The target is the cell division protein ZapC from Rheinheimera.

Target sequence: MTDPIEPNFDWHWCWQQDQLHLQTSAGLHCTALSHSAISRSAVAAAADAFTLGQAEIYWQCLFALEPLHWPQQAVFAACVDAVAQLEFGLACAHKSFYLQSQHSSCHPQLFDLVELCGRNRALAIVLAADTSQCRLMLLSELDTLTGRVFHAGHSFSSLHDRLTPYHPPQTPLRKLA

Starting minibinder: MKVKLILEDDNIYIILSNGHDISFLSLNLKTLDLRDIFYSIAKLGDKEEAFEKFNFVLREIREIRRA

Co-folded model of the target and the binder:
């Protein structure tokens, strides 16, 4: 099992070409957040050092993604995107219109994994949930029912009847020989 | 800051020391509430050391969970 990329005190957020980036020792990661996607009060904070509180979010996301057995860089990207969305992202309007309704409602907890169905199935992680809706961040590309495409790292809200619980395999014994 | 972890059944006991104060924390592996760890480490070290010790603790928790 590959060791994860760990947050470091010298990581910092910066803006390039109207997109929020995270500068790390391993490179520059481009998030899905533009200036229009964050509050004006968050703009200054988003051009500053990565905090220990953000490292906590990063590690919680990492624990949630561990059962997927993703490559190190994919986990890093998803965790950074989750931190960015939680720390700086504006609440998004409902995107339930873009998704197939399910026969039942799913009431997940923070950092649970769920599936969404548009024209394809996409994986998402829960960033917030209440009795009426969930805020989700995509972990894979979603081709919506209208043909609009949303990419990994984007977030939006959905009603509970659009979600299916995702349960990774409990044992990772299906390793390649 | 010095950090020591002790595993007993489903609990991890974490001892933090900065030379002046000693903090004892407990974490249940089934509930995995990280908030106390974050706050205690943030109080005891400078920024670079806090990141190093937080990562150390979380790495150890990760290894215990995988066992």

Every structure and binding outcome here is a computational prediction, not a measurement.

Would a variant carrying Glu48Met, Phe54Lys and Arg59Val bind ZapC more weakly than the starting design, or more strongly?

Prediction: Far more weakly, most likely. The variant has no reliable docked position. In the binder's second helix, Phe54 originally rests against ZapC's Leu52, Ala55, Glu56 and Trp59, while Glu48 touches target Phe9 and Arg59 forms a salt bridge with target Glu6. Burying lysine and removing that bridge could both hurt, but their effects can't be separated. The starting design remains the template, our best so far.

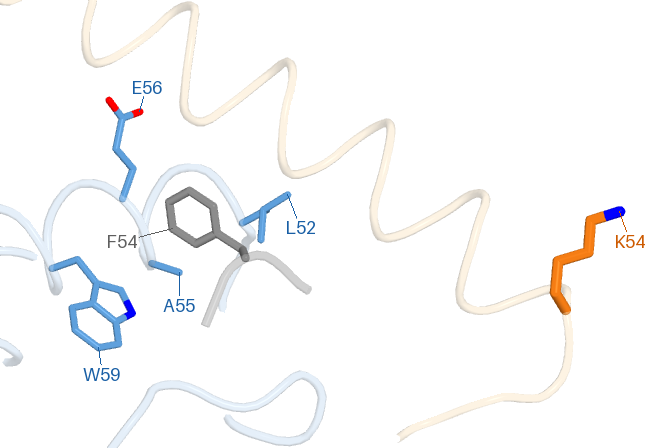
Phe54Lys overlaid on the template's pose near ZapC's Leu52, Ala55, Glu56 and Trp59, with the old side chain gray, the new one orange and target residues blue. Only one of the repeated predictions is pictured each time, with dashes for its possible hydrogen bonds; a bond that most other predictions lack is treated as absent in the text.

Does the Phe51Leu variant bind less well than the template?

Prediction: No, about as well. At this second-helix position, leucine keeps contact with ZapC's Pro7, Asn8, Phe9 and Leu52 but lets go of its Phe50 and Thr51. The aromatic ring seems dispensable, though the template keeps it.

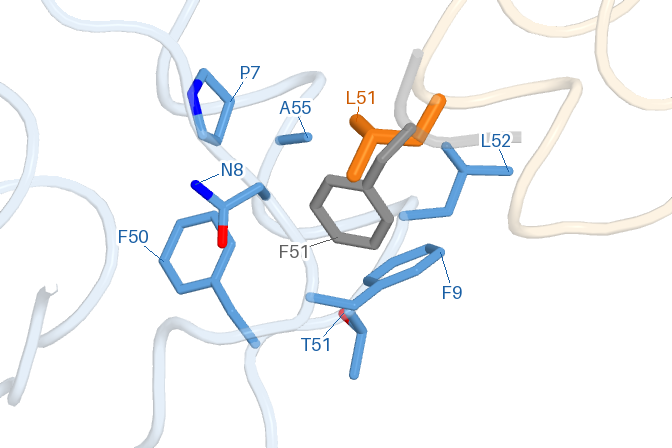
Phe51Leu among ZapC's Pro7, Asn8, Phe9, Phe50, Thr51 and Leu52.

Should we expect Phe38Tyr, Leu58Lys and Arg62Lys together to leave binding intact, or change it?

Prediction: Change it, much for the worse. This variant can't be placed on ZapC with confidence and is dropped. In the template, Phe38 covers target Leu52, Gly53 and Glu56, Leu58 lies against target Trp59 and Phe63, and Arg62 bonds to target Glu66 and the Thr2 backbone. A charge against those aromatic rings is a plausible culprit, though any of the mutations could contribute.

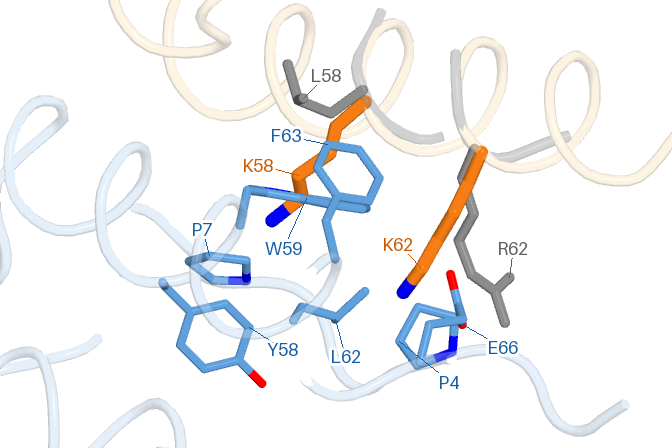
Arg62Lys and Leu58Lys overlaid on the template's pose near ZapC's Pro4, Trp59, Phe63 and Glu66.

Would Leu34Val make binding weaker, or stronger?

Prediction: Weaker, most likely. From a binder loop, Leu34 reaches ZapC's Gln60 and Phe63, whereas valine touches only target Glu56. The shorter side chain probably can't span the gap, so leucine stays.

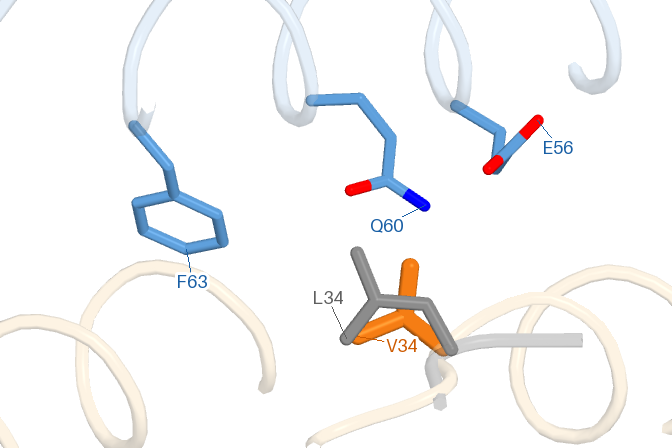
Leu34Val beside ZapC's Glu56, Gln60 and Phe63.

Does the Arg35Lys variant bind less well than the template?

Prediction: No, just as well. Either side chain only grazes ZapC's Glu56 from this loop, so trading one positive charge for another probably disturbs little. The template is unchanged.

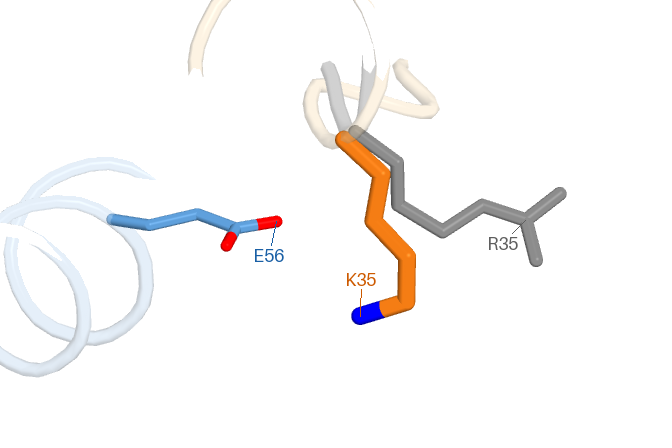
Arg35Lys near ZapC's Glu56.

Should we expect Leu58Tyr to preserve binding, or change it?

Prediction: Change it, for the worse. Tyrosine still meets ZapC's Trp59 and Phe63, but binder Leu32 loses target Phe63, and binder Leu34 loses target Gln60. The bulky ring may be nudging the binder's loop away from the target helix. Leu58 stays.

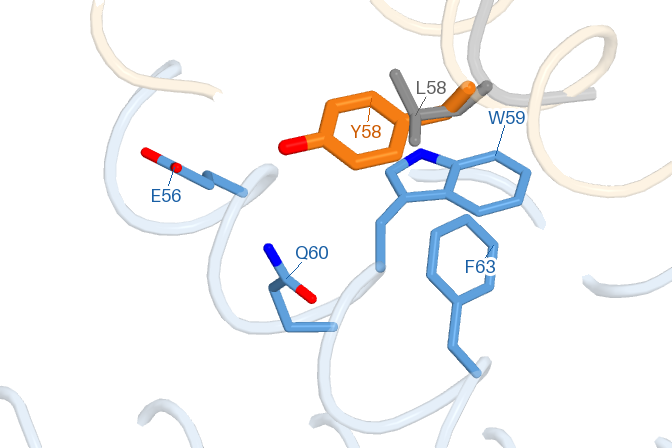
Leu58Tyr with ZapC's Glu56, Trp59, Gln60 and Phe63.

Would a variant combining Lys47Pro, Glu48Lys and Leu58Met bind more weakly than the template, or more strongly?

Prediction: Probably neither; roughly equal. Binder positions 47 and 48 still touch ZapC's Phe9, and methionine takes over leucine's contacts with target Trp59 and Phe63. A flexible hydrophobic chain seems acceptable there, but none of these mutations is adopted from this variant.

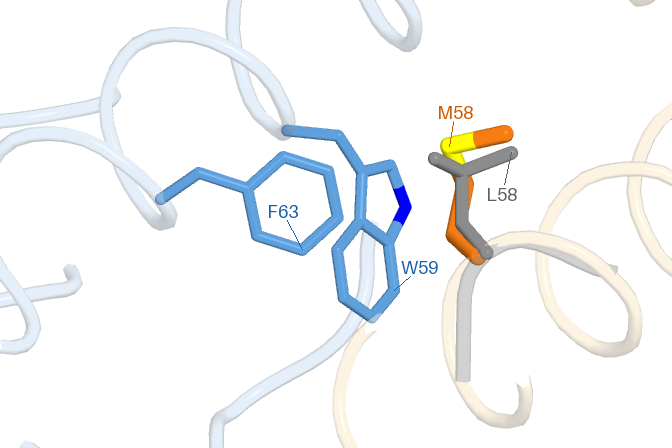
Leu58Met against ZapC's Trp59 and Phe63.

Does the Arg66Asn variant bind less well than the template?

Prediction: No, about as well. At the end of the second helix, asparagine keeps arginine's contact with ZapC's Met1 and adds a hydrogen bond to target Glu66. That bond brings no clear benefit, perhaps because water competes for it. The template keeps arginine.

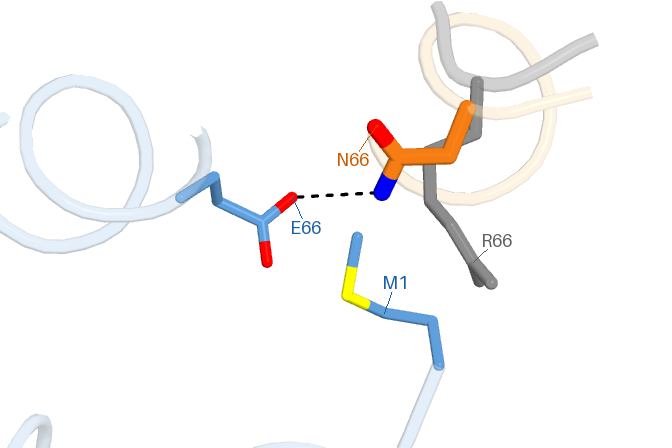
Arg66Asn near ZapC's Met1 and Glu66.

Should we expect Phe38Ala to leave binding intact, or change it?

Prediction: Change it, for the better. In the binder's first helix, alanine still touches ZapC's Leu52 and Glu56, giving up only Gly53. Meanwhile, target Glu56 gains a contact with binder Leu34 and a hydrogen bond to the backbone of binder Arg35. Removing the ring may let the neighboring loop settle closer to this glutamate. Phe38Ala joins the template.

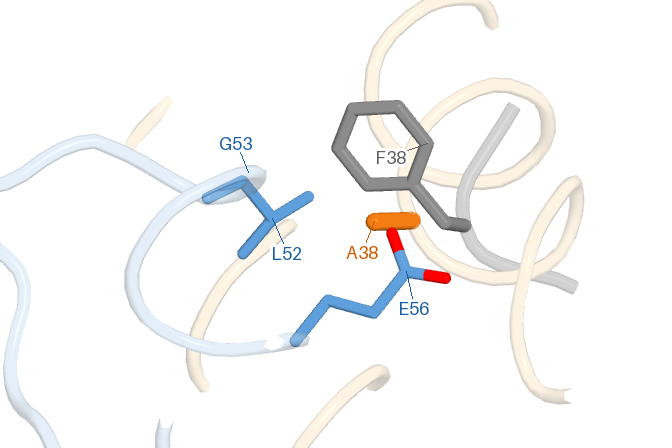
Phe38Ala beside ZapC's Leu52, Gly53 and Glu56.

Would the Arg66Phe variant bind more weakly than this new template, or more strongly?

Prediction: More strongly, most likely. Arg66 now only brushes ZapC's Met1 and Glu66, whereas phenylalanine lies against its Phe63 and Glu66. Binder Arg65 loses its own contact with target Phe63. A ring probably suits that aromatic surface better than polar arginine or asparagine does. Arg66Phe is carried forward.

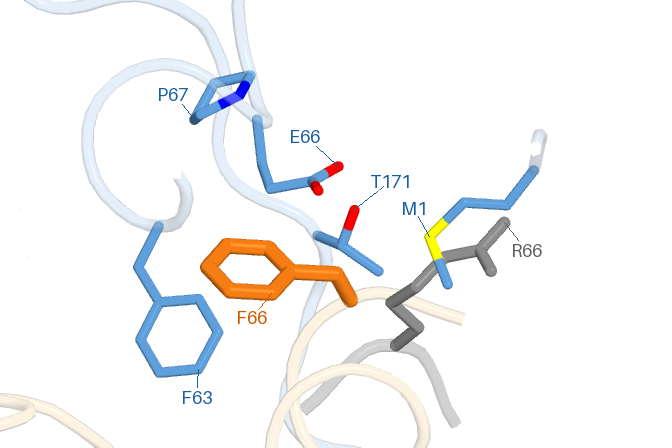
Arg66Phe with ZapC's Met1, Phe63, Glu66, Pro67 and Thr171.

Does the Leu29Met variant bind less well than the template?

Prediction: No, just as well. The binder's loop residue Leu29 touches ZapC's Leu173, while methionine finds no lasting partner. That contact may matter little, or gains elsewhere, such as binder Leu34 meeting target Glu56, may offset its loss. Leucine stays.

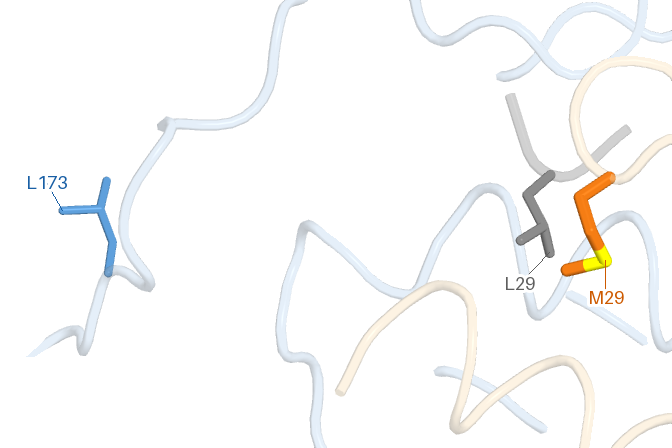
Leu29Met near ZapC's Leu173.

Should we expect Phe51Tyr to leave binding intact, or alter it?

Prediction: Leave it intact. Tyrosine keeps most of phenylalanine's packing and adds hydrogen bonds to the backbone of ZapC's Phe50 and Thr51. These may only repay the cost of taking its hydroxyl out of water. The mutation is not kept.

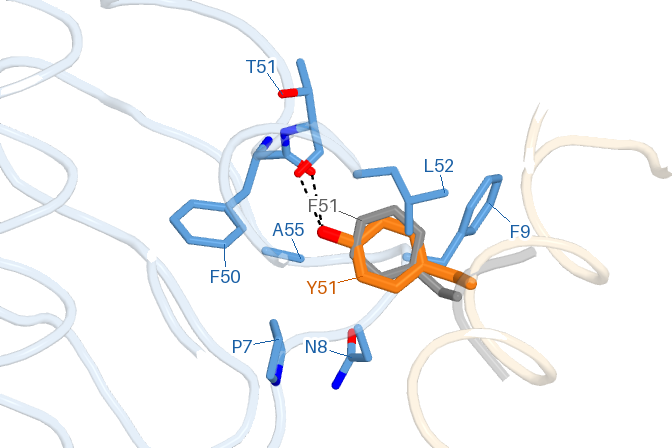
Phe51Tyr among ZapC's Pro7, Phe9, Phe50, Thr51, Leu52 and Ala55.

Would a variant with Phe51Ile, Asn55Met and Leu58Met bind more weakly than the template, or more strongly?

Prediction: More strongly, most likely. Binder Asn55 hydrogen-bonds to ZapC's Trp59 and Pro7 backbone; methionine instead spreads across target Glu6, Pro7, Phe9 and Trp59. Its helix neighbors touch less than before, with Ile51 meeting only target Phe9 and Met58 only target Trp59. The backbones of binder Leu32 and Leu34 also gain hydrogen bonds to target Gln60.

Hydrophobic repacking may seat both helix and loop better, though no single mutation can take the credit. All three enter the template.

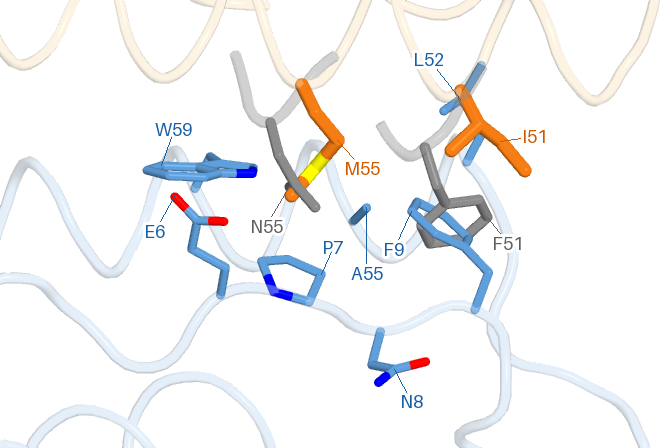
Phe51Ile and Asn55Met with ZapC's Glu6, Pro7, Phe9, Leu52 and Trp59.

Does the Ala67Ser variant bind less well than the template?

Prediction: No, about as well. The binder's terminal alanine makes a backbone hydrogen bond to ZapC's Arg174, while serine merely skims target Met1. A bond at a potentially mobile chain end may be worth little. Alanine stays.

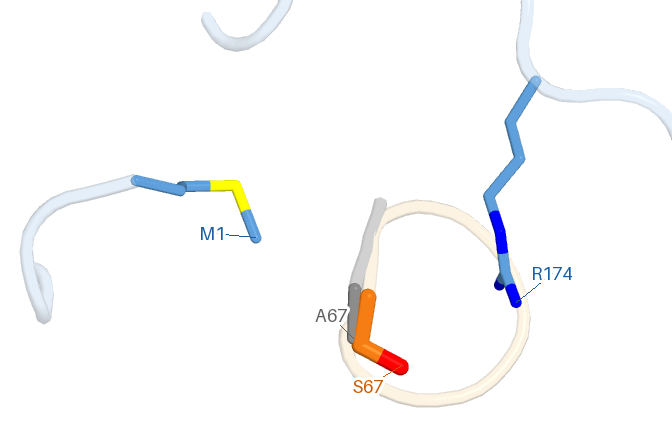
Ala67Ser near ZapC's Met1 and Arg174.

Should we expect Asp36Glu to leave binding intact, or change it?

Prediction: Leave it intact. Both acidic side chains make only glancing contact with ZapC's Glu56 from the binder's loop, so the extra length appears to offer nothing. The template keeps aspartate.

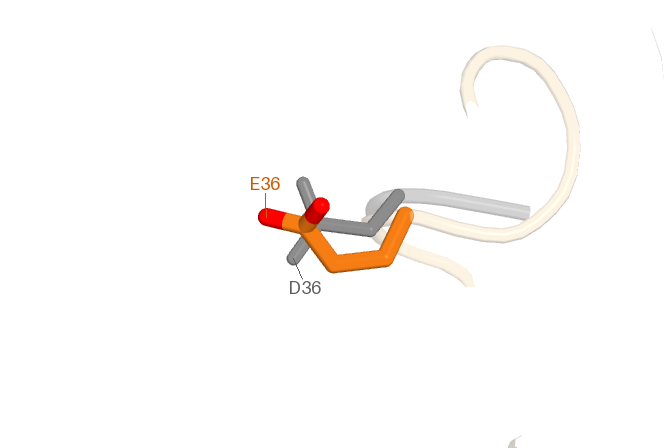
Asp36Glu, with no ZapC residue close enough to draw.

The best design overall carries Phe38Ala, Phe51Ile, Asn55Met, Leu58Met and Arg66Phe. It is predicted to bind far better than the starting design, and its interface is modelled with confidence.

Final sequence: MKVKLILEDDNIYIILSNGHDISFLSLNLKTLDLRDIAYSIAKLGDKEEAIEKFMFVMREIREIRFA

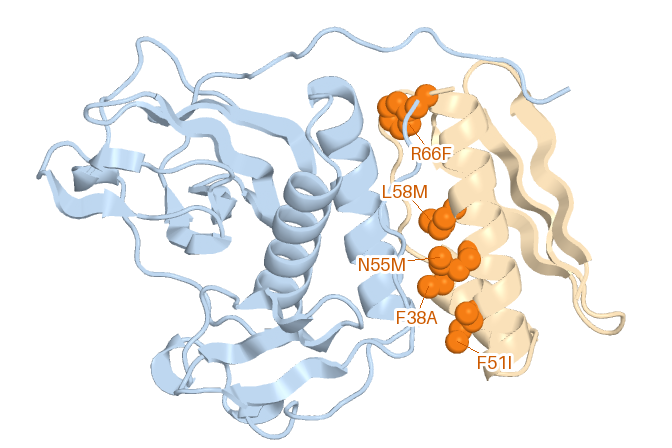
The final complex, with ZapC pale blue, the binder pale orange and side chains that differ from the start as orange spheres.

So what does ZapC want from a binder? The predictions favor hydrophobic cover for the target helix bearing Leu52, Trp59 and Phe63, and for its nearby Pro7 and Phe9. The binder supplies this with rings at 54 and 66 and flexible methionines at 55 and 58, while position 51 accepts aliphatic or aromatic side chains. Binder Arg59 and Arg62 add salt bridges to target Glu6 and Glu66, although positions 54, 55, 59 and 62 are never varied alone.

Around the binder's loop, the predictions favor leucine's reach at 34 and a small residue at 38, with backbone hydrogen bonds to ZapC's Glu56 and Gln60. They argue against valine at 34, tyrosine at 58 and, less certainly, lysine at 54 or 58. Extra hydrogen bonds from 51 or 66 bring no predicted gain, and neither do conservative swaps at the fringe of the interface.